The target was a LuxR C-terminal-related transcriptional regulator from Nocardiaceae, possibly a single domain of it.

Target sequence: MRLSDREIEILRMWLMTESKAEVAACLHVTVATVSTHIARIREKYTRVGRPAPTKTALLVRALQDGVITIDEL

Starting nanobody, numbered sequentially along the chain: QVQLQESGGGLVQAGGSLRLSCAASGRTASSLDMGWFRQAPGKEREFVTAIKWDDSSTNYADSVKGRFTISRDNAKNTAYLQMNSLKPEDTAVYYCAGILVRRDGRLTVKFYWGQGTQVTVSS

Every structure and binding outcome here comes from computed predictions of the interface, not from measurement.

Trial 1 made L107->F in the nanobody's CDR3, where leucine lay against target E9 and M13 and formed a backbone hydrogen bond with target R12. Relative to the parent (the best design so far), the predicted interaction was weaker. Phenylalanine kept those contacts, and nanobody F47 picked up target A21, so the contacts did not explain the loss. The ring may have been too bulky.

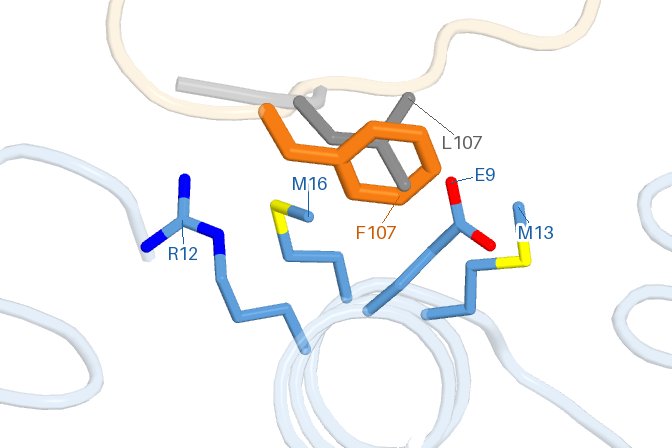
L107->F beside target E9, R12, M13 and M16, with the old side chain gray, the new one orange and target residues blue. Here and below, any dashes link polar atoms that lie close in one sampled model; the description keeps to bonds found in a majority of the models.

Trial 2 made I99->E at a CDR3 position that grazed target A25 and C26. The binding call was a large predicted loss. The variant could not be placed reliably on the target, probably because a charge is costly beside such nonpolar side chains.

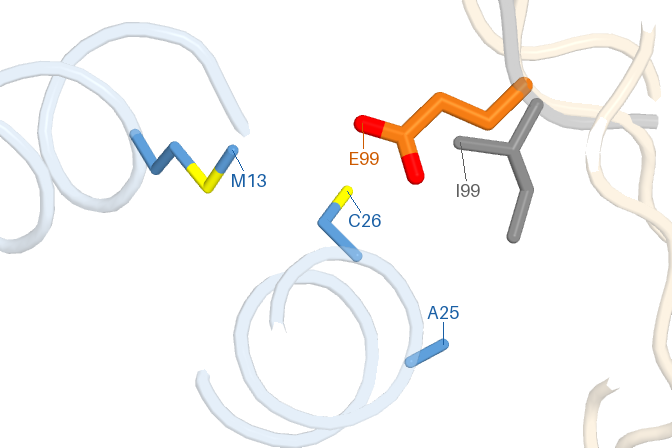
I99->E laid onto the parent's pose, near target M13, A25 and C26.

Trial 3 combined K52->I and S57->P in CDR2. The lysine rested on target H28, which the serine only brushed. In predicted binding, the variant was badly impaired. No dependable pose emerged, and this trial could not separate losing the long, charged lysine from stiffening the loop with proline.

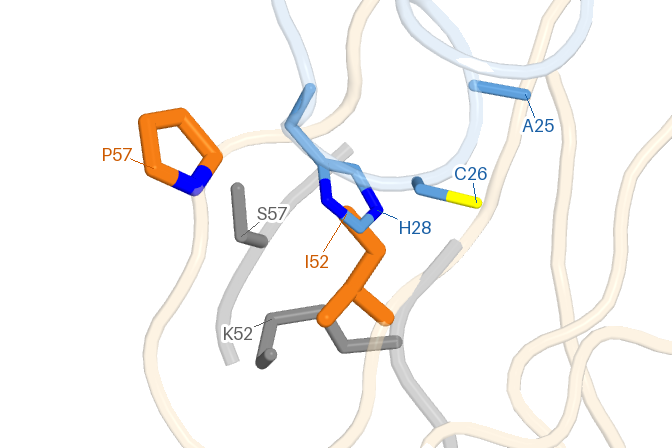
K52->I and S57->P laid onto the parent's pose, near target A25, C26 and H28.

Trial 4 paired T108->P with F111->V in CDR3. The threonine contacted target M16, and the phenylalanine covered target T17, E22 and C26. Predicted binding went down sharply, and the binding mode became uncertain. Proline may have distorted the loop, or valine may have left too much surface uncovered.

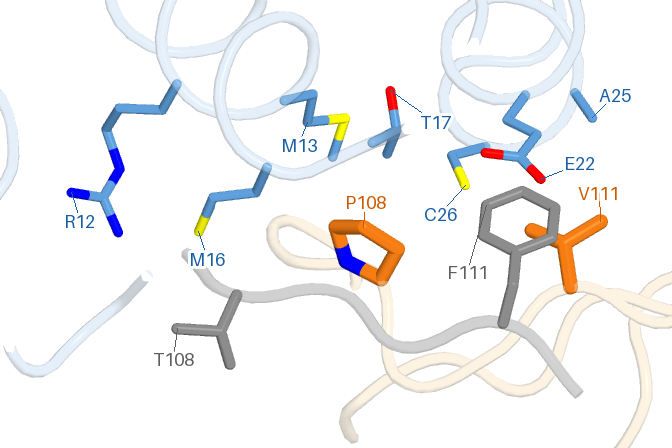
T108->P and F111->V near target M16, T17, E22 and C26.

Trial 5 made L107->V, replacing the leucine that met target E9, R12 and M13. The predicted interaction was stronger, and this variant became the parent. Valine kept the backbone hydrogen bond and sat against target E9 and R12, giving up M13. Together with the phenylalanine result, this suggested that a compact, branched side chain fitted more comfortably along this helix.

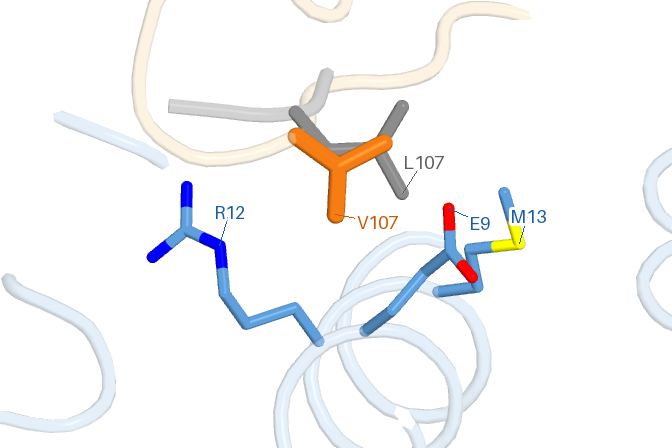
L107->V beside target E9, R12 and M13.

Trial 6 combined R103->K and V109->I in CDR3. The arginine formed a salt bridge with target E9, and the valine touched target M13 and C26. The call was a large loss in predicted binding. Lysine retained the salt bridge, but isoleucine traded target M13 for M16, while nanobody T108 lost its contact with that residue. The extra bulk may have shifted the loop, or lysine may have paired less well than arginine.

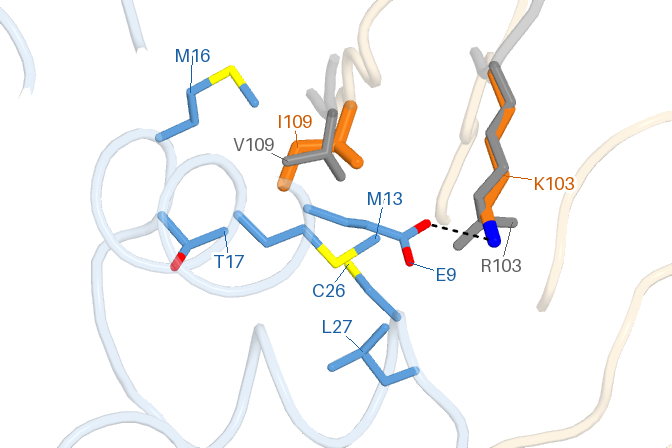
R103->K and V109->I near target E9, M13, M16 and C26.

Trial 7 made F111->H alone, changing the ring that lay over target T17, E22 and C26. The variant's modelled binding was severely impaired, with no trustworthy pose. Histidine is aromatic but smaller and more polar, so the site probably needed a broad nonpolar face.

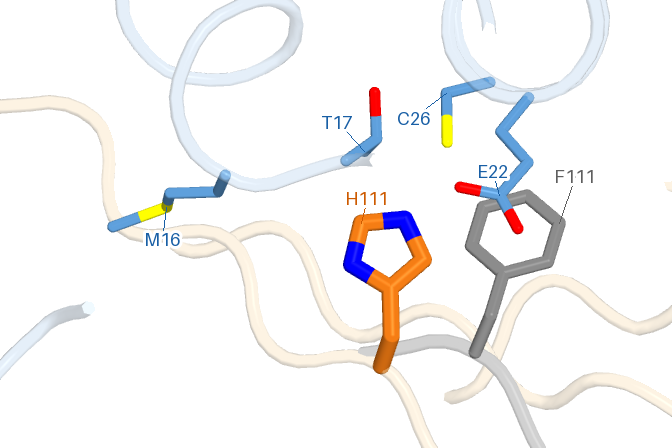
F111->H near target M16, T17, E22 and C26.

Trial 8 made S57->P alone, at the serine that skimmed target H28. Predicted binding stayed about level, and the parent was kept. Proline touched that histidine just as lightly. Nanobody D33 gained a hydrogen bond to it, and nanobody N59 gained packing and a backbone hydrogen bond with target V29, while nanobody T108 lost target M16. This tolerance pointed to K52->I as the likelier cause of the loss in trial 3.

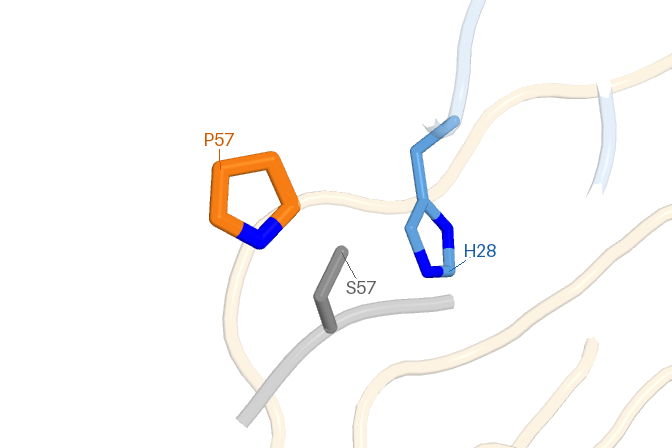
S57->P beside target H28.

Trial 9 paired D55->G in CDR2 with V101->I in CDR3. The aspartate had no lasting target contact, and the valine just reached target M13 and C26. The predicted interaction grew stronger, and both mutations were carried forward. Isoleucine settled against target C26, while glycine made no steady contact. Fuller nonpolar packing was a plausible reason, but glycine could also have helped by relaxing CDR2 or removing a charge.

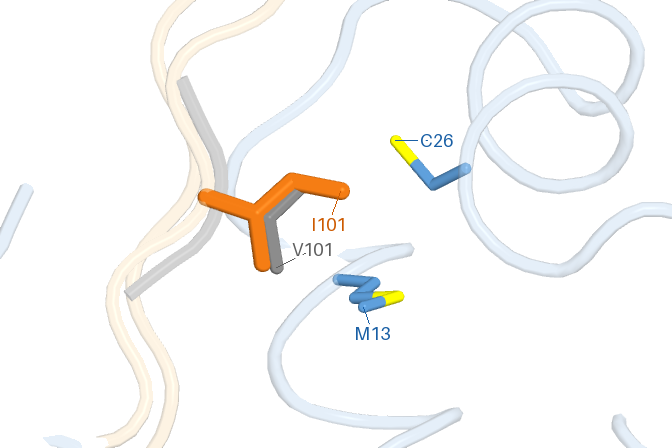
V101->I beside target M13 and C26.

Trial 10 combined R106->S and V107->E in CDR3. The arginine formed a salt bridge with target E72, hydrogen-bonded to the backbone of target G66 and V67, and lay against target R12 despite their like charges. The valine met target E9 and R12. The predicted result was a heavy loss, and the pose was unresolved. Serine was probably too short to maintain that network, and glutamate may have repelled target E9.

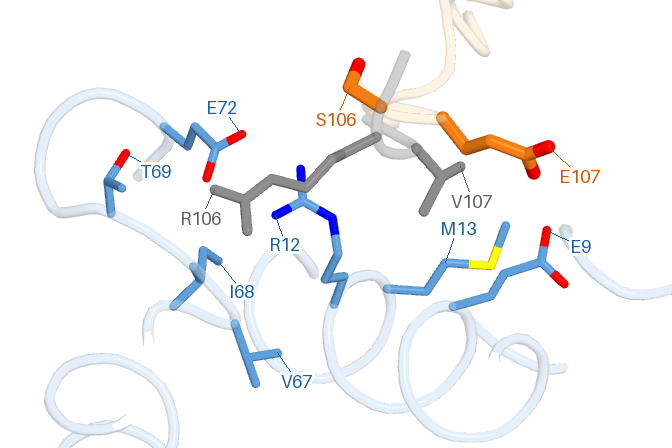
R106->S and V107->E laid onto the parent's pose, near target E9, R12, V67 and E72.

Trial 11 made N59->H in CDR2 together with F111->H. The asparagine contacted target H28, and the phenylalanine spanned target T17, E22 and C26. Binding was predicted to be greatly impaired, with no reliable placement. F111->H had done as much alone, so little could be learned about position 59.

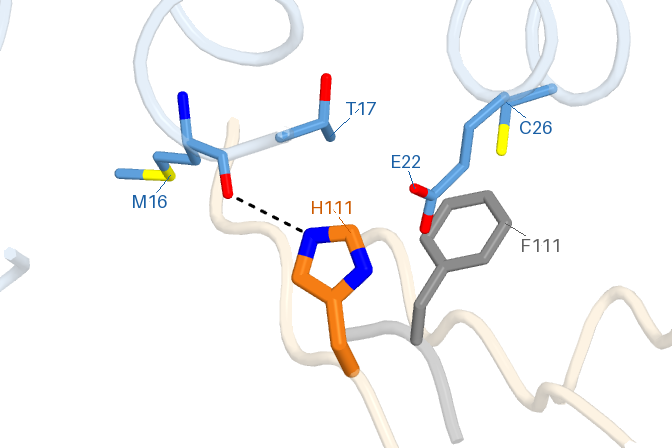
F111->H near target M16, T17, E22 and C26.

Trial 12 made I101->Y, replacing the isoleucine next to target C26. Predicted binding stayed put, and so did the parent. Tyrosine reached target M13 as well as C26. Nanobody V107 gained target M13, while nanobody V109 exchanged target C26 for M16. There appeared to be room for a ring, but it may have mostly redistributed the packing.

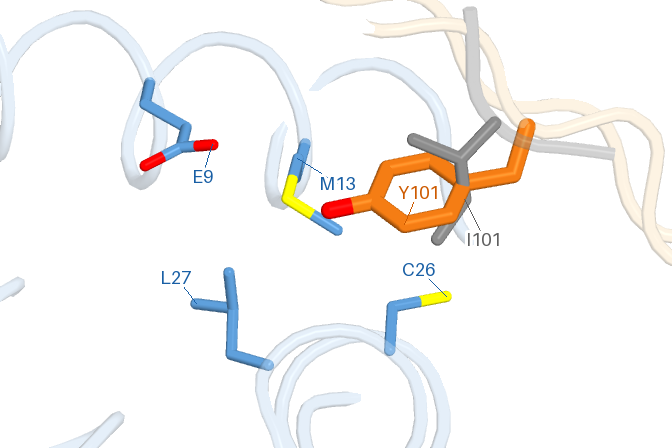
I101->Y near target E9, M13, C26 and L27.

Trial 13 paired R103->V with V107->A. The arginine supplied the salt bridge to target E9, and the valine leaned on target E9 and R12. The predicted interaction was much weaker. Position 103 lost steady contact, and alanine kept only the backbone hydrogen bond to target R12, although nanobody V109 gained target M16. Losing both charge pairing and packing at target E9 was the likely cause, with each mutation's share unknown.

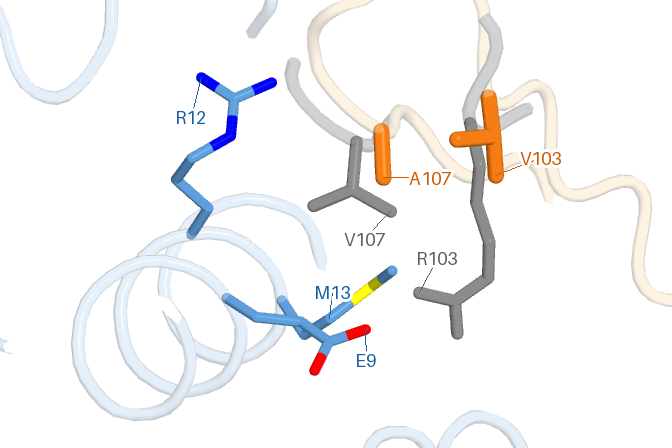
R103->V and V107->A near target E9, R12 and M13.

Trial 14 combined S57->G and N59->I in CDR2, where the serine brushed target H28 and the asparagine rested against it. The predicted binding call was essentially no change, and neither mutation was kept. Glycine remained marginal, while isoleucine contacted target H28 and V29. Nanobody F47 gained target A21, and nanobody I99 gained target A25. Why these additions brought no net benefit was unclear.

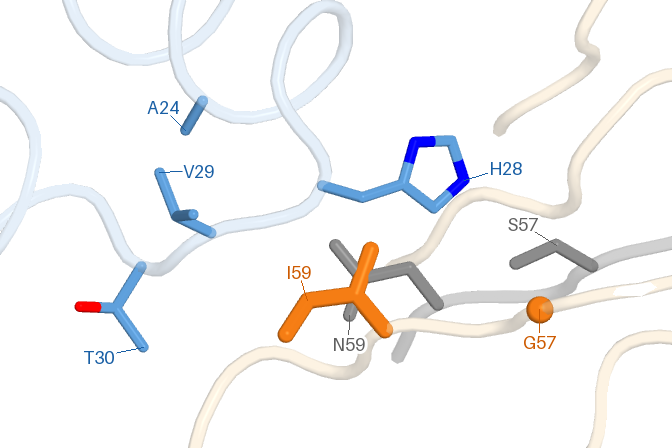
S57->G and N59->I near target A24, H28, V29 and T30.

Trial 15 made F111->I, again replacing the ring over target T17, E22 and C26. In the model, binding was impaired. Isoleucine held on to target E22 alone. The loss was milder than with histidine, suggesting that nonpolar character mattered but that phenylalanine's breadth was needed to span the patch.

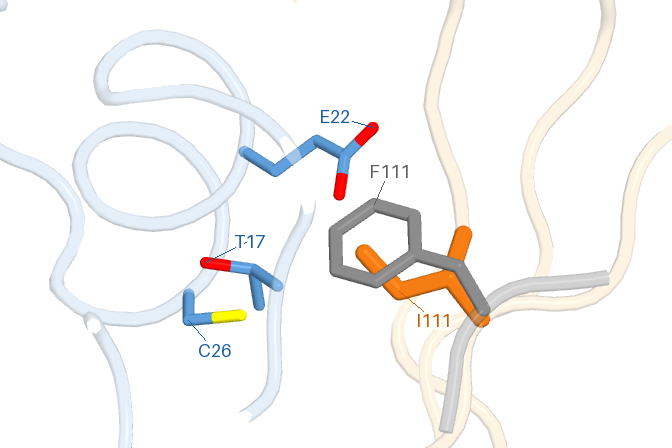
F111->I beside target T17, E22 and C26.

Trial 16 made K52->R in CDR2, where the lysine by then only grazed target H28. Predicted binding went up, and the variant became the parent. Arginine lay against target H28 and hydrogen-bonded to the backbone of target C26. Its longer reach and flat guanidinium group probably suited both the histidine ring and a carbonyl near the end of the helix.

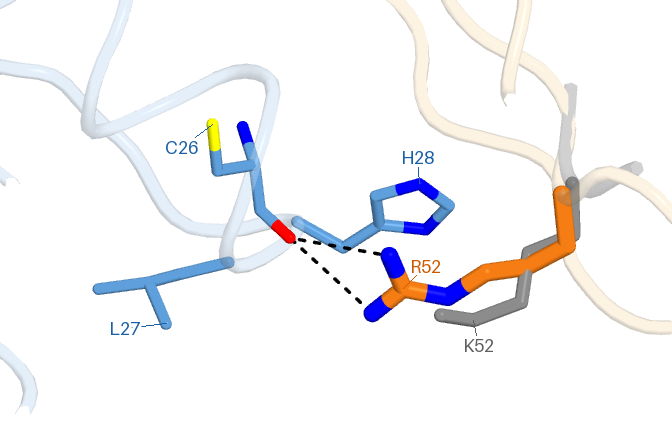
K52->R beside target C26, L27 and H28.

Trial 17 combined R106->H and F111->H. The arginine engaged target R12, G66, V67 and E72, and the phenylalanine covered target T17, E22 and C26. The predicted interaction was far weaker than the parent's, and no credible pose was found. Histidine probably lacked the reach and charge for position 106, but F111->H could have accounted for the loss by itself.

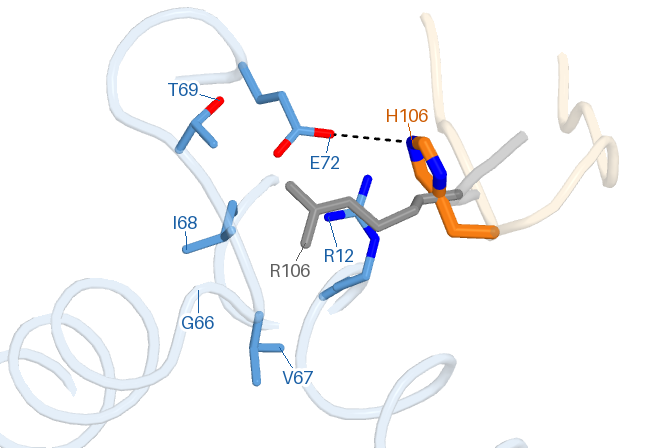
R106->H near target R12, G66, V67 and E72.

The best design came from trial 16 and carried K52->R, D55->G, V101->I and L107->V. It was predicted to bind far better than the starting nanobody, with a confidently modelled interface.

Final sequence: QVQLQESGGGLVQAGGSLRLSCAASGRTASSLDMGWFRQAPGKEREFVTAIRWDGSSTNYADSVKGRFTISRDNAKNTAYLQMNSLKPEDTAVYYCAGILIRRDGRVTVKFYWGQGTQVTVSS

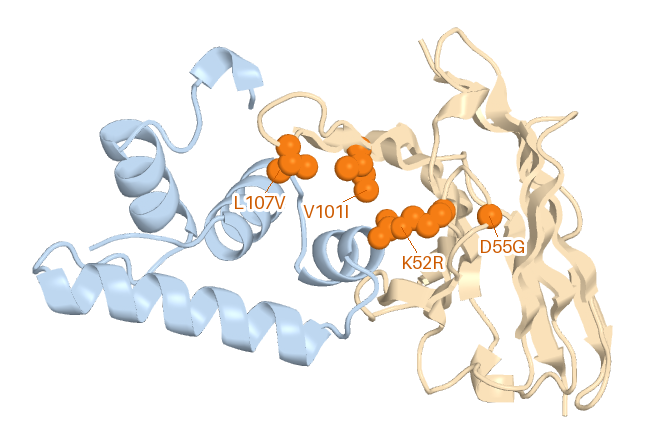
The final complex, with the target pale blue, the nanobody pale orange and the side chains that differ from the start as orange spheres.

The predictions favored nonpolar cover over the target's helices, flanked by arginines. Nanobody F111 spanned target T17, E22 and C26, and no replacement tried matched it. Nanobody I101 and V109 also met target C26, with tyrosine tolerated at 101. At nanobody position 107, compact valine beat leucine and phenylalanine. Framework residues F37, F47 and W113, never varied, together covered target A21, E22 and A25.

Among the arginines, nanobody R52 outperformed lysine beside target C26 and H28. Nanobody R103 paired with target E9, and nanobody R106 with target E72 and the G66 and V67 backbone. Both looked worth keeping, although they were only ever changed alongside other residues.

The predictions argued against an acidic residue at nanobody position 99, a smaller or more polar one at 111, and a bulky ring at 107. Positions 57 and 59 accepted some substitutions without benefit, and extra contacts alone did not reliably improve predicted binding.